Researcher: The binder covers a patch of strands and loops, with acidic, polar and hydrophobic side chains, on a CdiI immunity protein domain-containing protein from Enterobacterales.

The target sequence is: MIEIVSGARILRLSPFERENTPDTPEYDWINTYIEYQLPELKTQFQASFTAGELADLKSDLSAMYQCLLDETDHQDIVFESMENQLNIHFINILHGSVAIELTLRPENSAESVIVKDSFGIDQSYFPALLSGLDEMIHWGK

The starting design, a three-helix minibinder of 64 residues, is: SQNERDLREFERLLPIAFEAYKRYGEGSKMRELFKFIAKVEDKELRDALFAEADAALEEAKRLR

Predicted starting complex, target first:
């Protein structure tokens, strides 16, 4: 499970099922409940991710975390899920801060409502985020 | 042959999935395409189709 709490905002990703692909586990699907809450809005839906795309994100965030600890810059990270339901941009800004630009599509269709928001995190969020990604990548194995 | 039928279906699904993704942000056809490839019995064909679909997806993301 991944949980990000930034002020009044809560983003939660809870894996619940793995669909295996023979001989190519990077294309296994991790079925996930997504919750996003703030005082004005609450949304809750299902989305699916391949283990490979989550592993790529974890690799990029691991490198960014090291740069935050070293007080050096890292290139922005752009995650766009295969079904286009969860898009997150991680933008490194000065003094160990990371800006998050979030786009959610509760349905995997072009007619989905689109939720866009932004918030900040810092380097202290990364251990739990990386651990949560690892748990999702290995879910149901 | 089964490989010929699988390749024909892939050739039908691929442009649908990537046109919908590129033009409209429609993700439902991507899942359908990748799940179809996962069912291809011949491992060498399956691997080749995954590689082609993944490369095209990355291109579609870059073009959006």
């Amino acid at each position: 499970m991944i949980e990000i709490v930034s002020g009044a905002r809560i983003l939660r990703l809870s894996p619940f099922e793995r669909e295996n692909t023979p001989d190519t586990p990077e294309y296994d699907w991790i079925n996930t409940y997504i919750e996003y809450q703030l005082p004005e809005l609450k949304t809750q839906f299902q989305a699916s991710f391949t283990a490979g795309e989550l592993a790529d994100l974890k690799s990029d965030l691991s490198a960014m975390y090291q740069c935050l600890l070293d007080e050096t810059d890292h290139q922005d990270i752009v995650f766009e899920s295969m079904e286009n339901q969860l898009n997150i941009h991680f933008i490194n800004i000065l003094h160990g801060s990371v800006a998050i630009e979030l786009t959610l599509r509760p349905e995997n269709s072009a007619e989905s409502v689109i939720v866009k928001d932004s918030f900040g995190i810092d380097q202290s969020y990364f251990p739990a985020l990386l651990s949560g990604l690892d748990e999702m990548i290995h879910w149901g194995k | 042959s089964q490989n010929e039928r699988d390749l024909r279906e892939f050739e039908r699904l691929l442009p649908i999935a990537f046109e919908a993704y590129k033009r409209y942000g429609e993700g439902s056809k991507m899942r359908e395409l990748f799940k179809f490839i996962a069912k291809v019995e011949d491992k060498e064909l399956r691997d080749a189709l995954f590689a082609e679909a993944d490369a095209a997806l990355e291109e579609a993301k870059r073009l959006r």

What does the binder edit R31F do?

Modeller: All structures and binding effects here are computed, not measured. Binder Arg31, on helix 2, forms salt bridges with target Glu19 and Glu83, lies against Trp29 and hydrogen-bonds to Ser48. The variant is expected to be a weaker binder. Phenylalanine still touches Trp29 and Glu83, but probably cannot make up for the lost polar bonds.

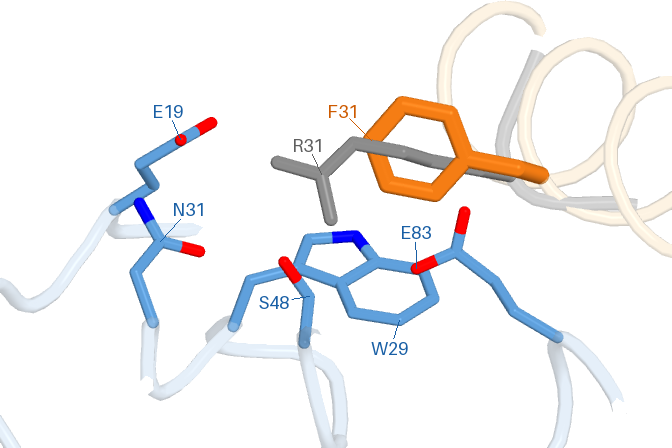
R31F near target Glu19, Trp29 and Glu83, with the old side chain gray, the new one orange and target residues blue. The close-ups each come from a single predicted structure, whose polar contacts are dashed; the text counts only contacts that most of the models share.

Researcher: What about Y21R, E26A and K61R together?

Modeller: Binder Tyr21 touches target Asn84, while binder Glu26 and Lys61 hydrogen-bond to the target backbone at Ala110 and Glu80, respectively. Predicted affinity is essentially unchanged. Arg21 bonds to the backbone of target Ser81 and Met82, and Ala26 loses the Ala110 bond, so gains and losses may cancel.

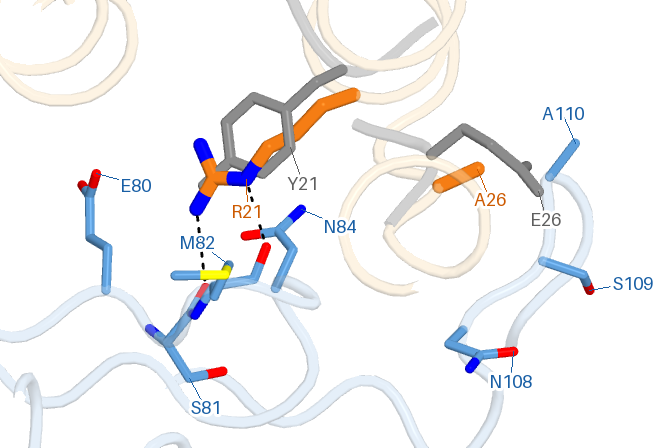
Y21R and E26A near target Ser81, Met82, Asn84 and Ala110.

Researcher: And R31E?

Modeller: This reverses the charge facing target Glu19 and Glu83. Predicted affinity decreases sharply, and no reliable bound arrangement emerges. Repulsion between the acids is the likely cause.

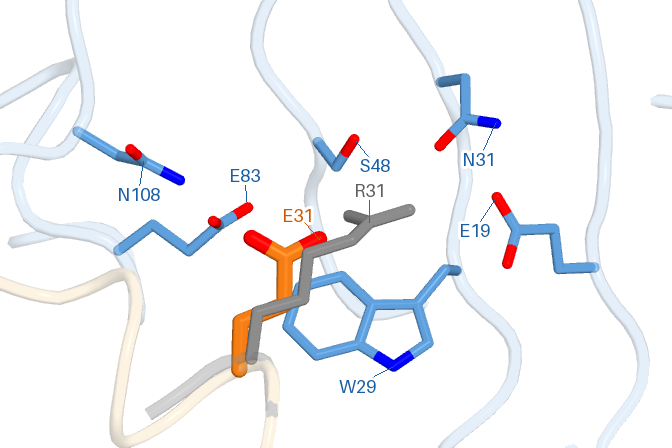
R31E laid onto the earlier design's pose, near target Glu19 and Glu83.

Researcher: How does R64N fare?

Modeller: The binder's terminal Arg64 only grazes target Glu80 and Asn84. The variant comes out about level in the prediction, so the start remains the running best. Asparagine finds no lasting contact, but there was apparently little to lose.

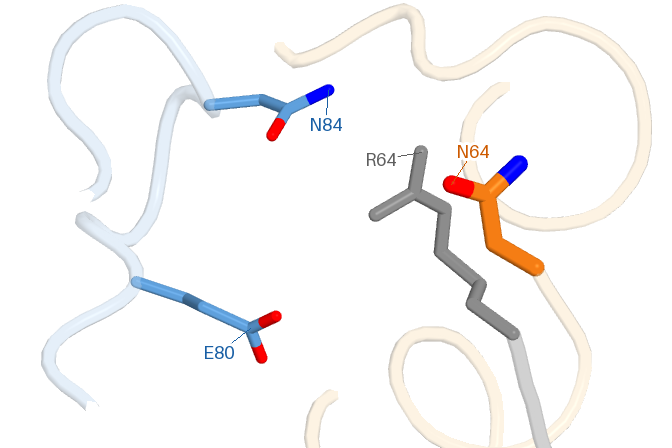
R64N near target Glu80 and Asn84.

Researcher: What happens with L7A, R31K and R64K?

Modeller: Binder Leu7, on helix 1, has no regular target partner, Arg31 pairs with the two acids, and Arg64 skims the surface. This combination is predicted to stabilize the complex and becomes the running best. Lys31 keeps the salt bridge to target Glu19, rests on Trp29, and hydrogen-bonds to Asn31 and Ser48, while its backbone bonds to Glu83. Binder Lys64 bonds to target Asn84. These bonds may help, but this variant cannot apportion credit.

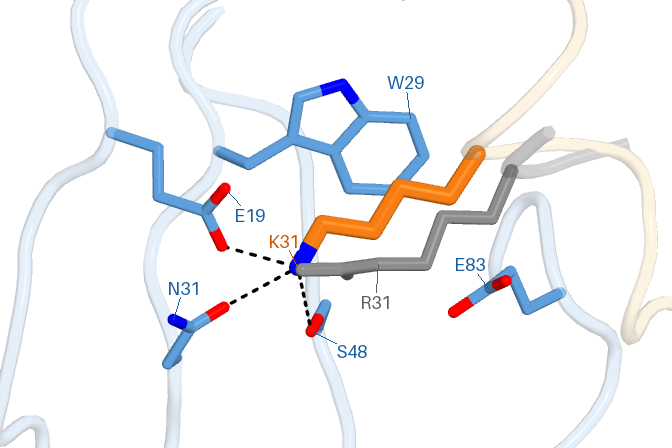
R31K among target Glu19, Trp29, Asn31, Ser48 and Glu83.

Researcher: With those three carried forward, what does L57E do?

Modeller: Binder Leu57, on helix 3, sits against target Met82. The variant comes out far behind in the prediction. Glutamate still reaches Met82, but holding a charge against that hydrophobic side chain probably costs it favorable contact with water.

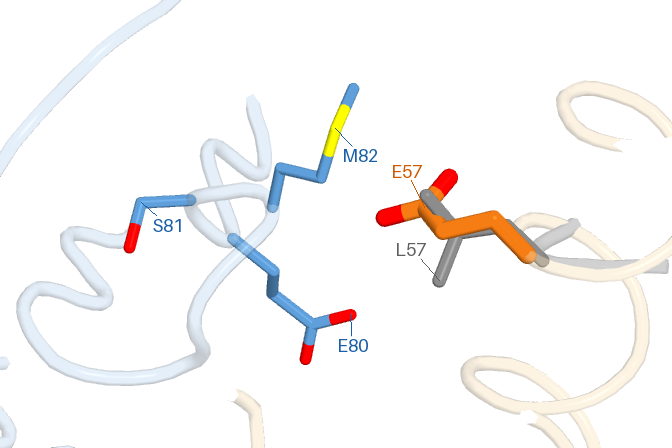
L57E near target Glu80, Ser81 and Met82.

Researcher: And Y21F, K31L and A38Q?

Modeller: Binder Tyr21 touches target Asn84, Lys31 pairs with target Glu19, and Ala38 meets target Thr21. A much weaker binder is expected, with no dependable placement on the target. Leucine cannot make lysine's polar bonds and glutamine may crowd Thr21, though neither effect is isolated.

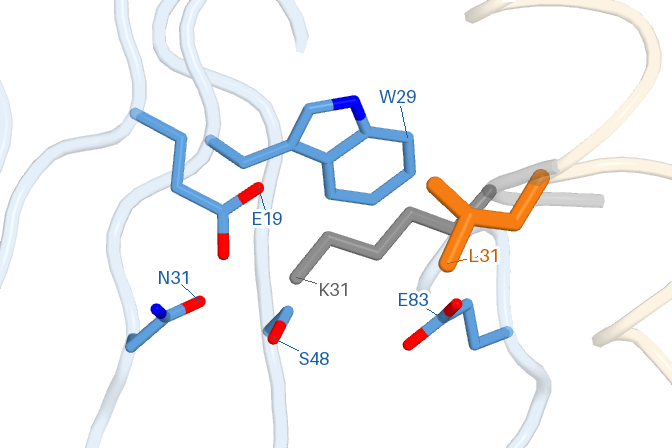
K31L near target Glu19, Trp29 and Ser48.

Researcher: What about F34E, D54I and K61Q?

Modeller: Binder Phe34 lies against target Tyr27 and Met82, Asp54 hydrogen-bonds to that tyrosine, and Lys61 bonds to target Glu80. The set is predicted to destabilize the complex severely, leaving its geometry uncertain. Trading an aromatic ring for a charge is a plausible cause, but the other edits may contribute.

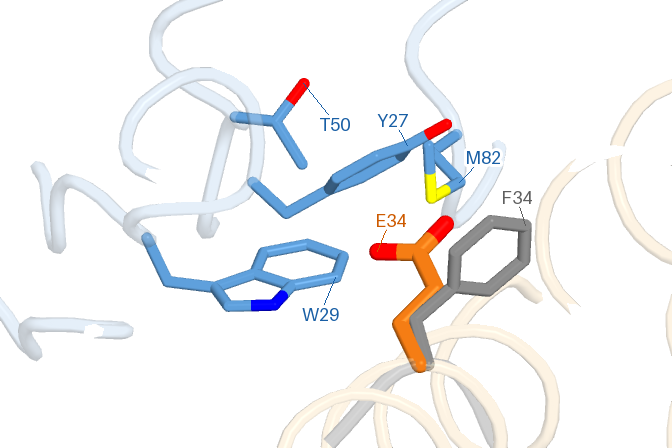
F34E laid onto the earlier design's pose, near target Tyr27 and Met82.

Researcher: How does Y24E compare?

Modeller: Binder Tyr24, on helix 1, leans on target Ala110. Predicted affinity holds about steady, and the edit is not kept. Glutamate merely brushes target Arg105 and Ala110, suggesting that the ring adds little.

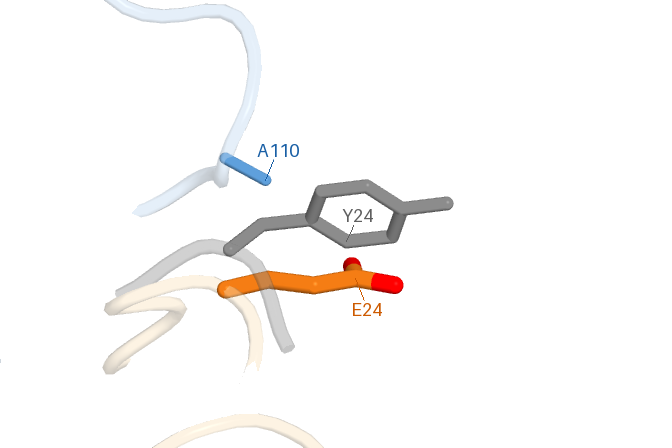
Y24E beside target Ala110.

Researcher: What do G27R, D54G and K64D do?

Modeller: Binder Gly27 lightly touches target Glu83, Asn84 and Asn108, while binder Asp54 and Lys64 bond to target Tyr27 and Asn84. Predicted affinity decreases steeply, and the binder cannot be placed reliably. Arginine may not fit glycine's space, and the new glycine could loosen helix 3.

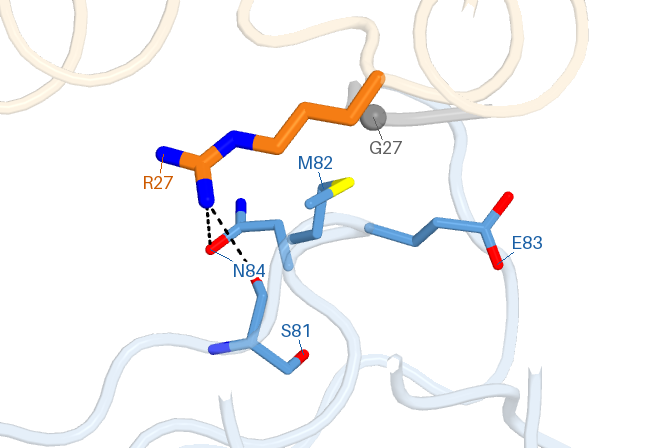
G27R near target Met82, Glu83 and Asn84.

Researcher: And M30F, K31R and K64R?

Modeller: Binder Met30 touches target Met82, and the lysines engage target Glu19 and Asn84. In the prediction, this variant comes out far behind. Arg31 bridges both acids again, but Phe30 has no persistent target contact and Arg64 approaches target Arg105. Lost packing and charge repulsion could both matter.

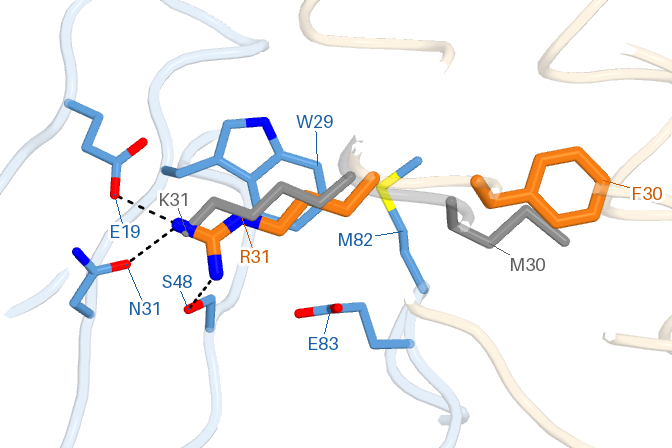
K31R and M30F near target Glu19, Trp29, Met82 and Glu83.

Researcher: What about K31F alone?

Modeller: Binder Lys31 bonds to target Glu19, Asn31 and Ser48. The edit is predicted to destabilize the complex. As with R31F, the ring meets target Trp29 and Glu83 without polar bonds, again suggesting that packing is not enough here.

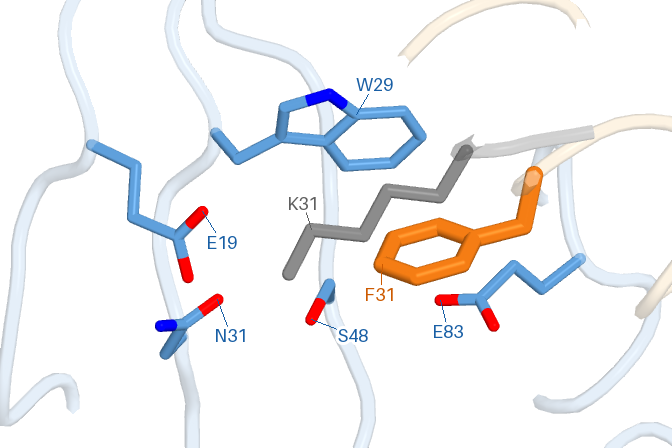
K31F near target Glu19, Trp29 and Glu83.

Researcher: How do E26K, S28D and K64Q fare?

Modeller: Binder Glu26 and Ser28 hydrogen-bond to the target loop at Ala110 and Asn108, and Lys64 to target Asn84. The result is expected to be a weaker binder. Asp28 makes a backbone bond to Asn108, but Lys26 and Gln64 lose their predecessors' hydrogen bonds, which may explain the decline.

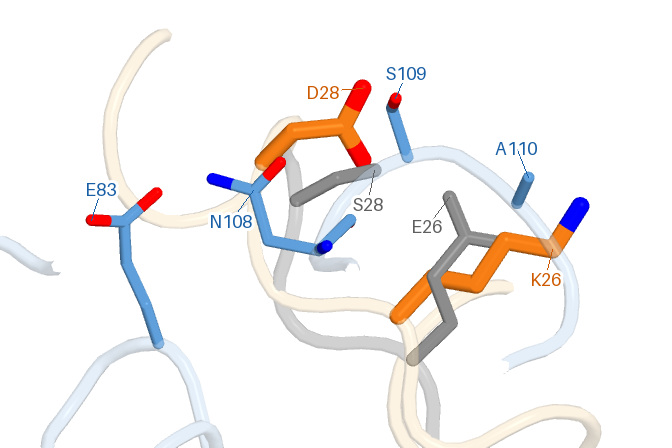
E26K and S28D near target Asn108, Ser109 and Ala110.

Researcher: And E26T, R46M and F50V?

Modeller: Binder Glu26 bonds to target Ala110. On helix 3, Arg46 forms a salt bridge with target Asp23, and Phe50 covers target Thr24 and Tyr27. Predicted affinity decreases greatly. The Ala110 bond and the salt bridge disappear, Met46 touches Thr24, and Val50 reaches only Tyr27. The losses probably add up, though their shares are unknown.

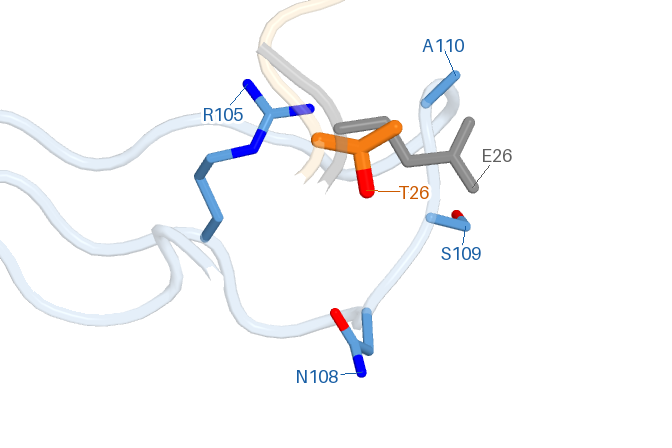
E26T near target Asn108, Ser109 and Ala110.

Researcher: What does K31R do by itself?

Modeller: It restores the starting residue where lysine meets target Glu19, Asn31 and Ser48. The variant comes out behind in the prediction. Arginine regains the salt bridge to target Glu83 but lacks the Asn31 bond and the backbone bond to Glu83. Lysine's smaller charged tip may fit better, so an extra salt bridge need not help. The drop is milder than with M30F and K64R included, implicating at least one of those edits too.

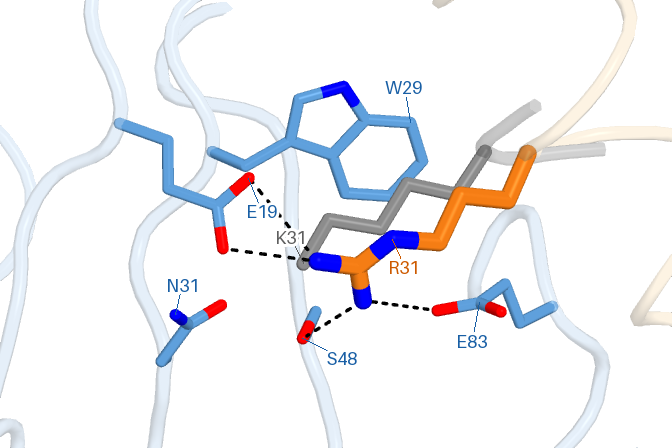
K31R near target Glu19, Asn31, Ser48 and Glu83.

Researcher: What about D54E?

Modeller: Binder Asp54, on helix 3, hydrogen-bonds to target Tyr27. Predicted affinity increases, and the edit joins the running best. Glutamate keeps the bond and also lies against the tyrosine, probably because its extra methylene gives it more reach.

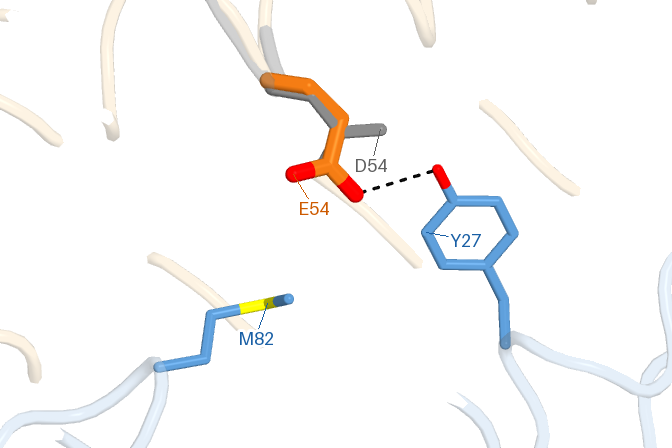
D54E near target Tyr27 and Met82.

Researcher: And A20S?

Modeller: Binder Ala20, on helix 1, makes no consistent target contact. The variant comes out ahead in the prediction and is carried forward. Serine has no steady partner either. Elsewhere, binder Gly27 gains a backbone bond to target Glu83 while other contacts lapse, so the contacts offer no clear explanation.

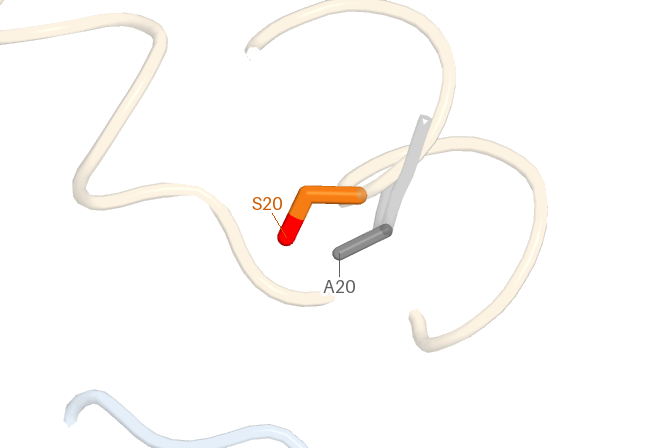
A20S, with no target residue close enough to be drawn.

Researcher: How does R46F fare?

Modeller: In the running best, binder Arg46 rests against target Thr24. The variant is expected to be a far weaker binder, with no trustworthy bound structure. A rigid, uncharged ring may suit this polar loop poorly, especially near target Asp23.

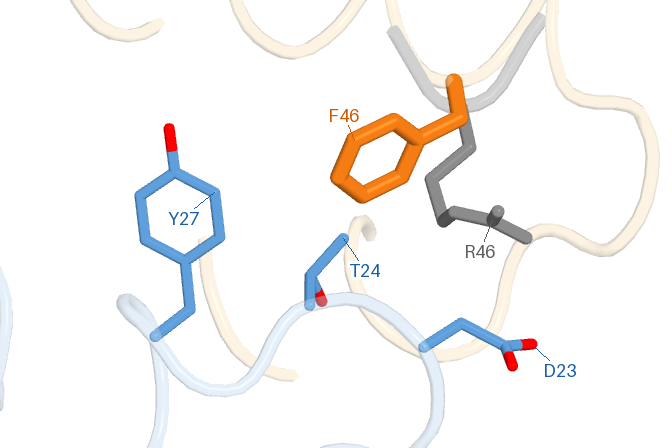
R46F near target Asp23, Thr24 and Tyr27.

Researcher: Which design is best overall?

Modeller: The one carrying L7A, A20S, R31K, D54E and R64K. It is expected to be a much stronger binder than the start, and its interface is predicted with confidence.

Its sequence is: SQNERDAREFERLLPIAFESYKRYGEGSKMKELFKFIAKVEDKELRDALFAEAEAALEEAKRLK

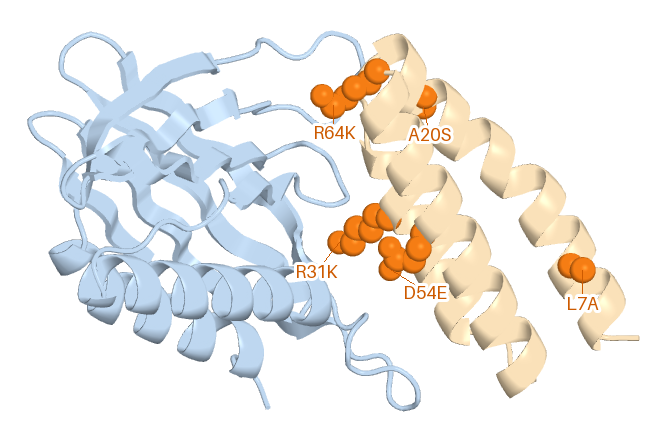
The final complex, with the target pale blue, the binder pale orange and side chains that differ from the start as orange spheres.

Researcher: What does this target want from a binder?

Modeller: The predictions favor lysine at binder position 31, reaching target Glu19, Asn31 and Ser48 beside Trp29, and glutamate at 54, both bonding to and touching target Tyr27. They favor hydrophobic Leu57 against target Met82, Arg46 by the target's Asp23 and Thr24 and, for unclear reasons, serine at 20. Combined edits suggest, less firmly, keeping the binder's aromatic Phe34 and Phe50 on target Tyr27, and its small Gly27 and Ala38 where the chains come close. The predictions disfavor an acid or a hydrophobic ring at 31, an acid at 57 and phenylalanine at 46.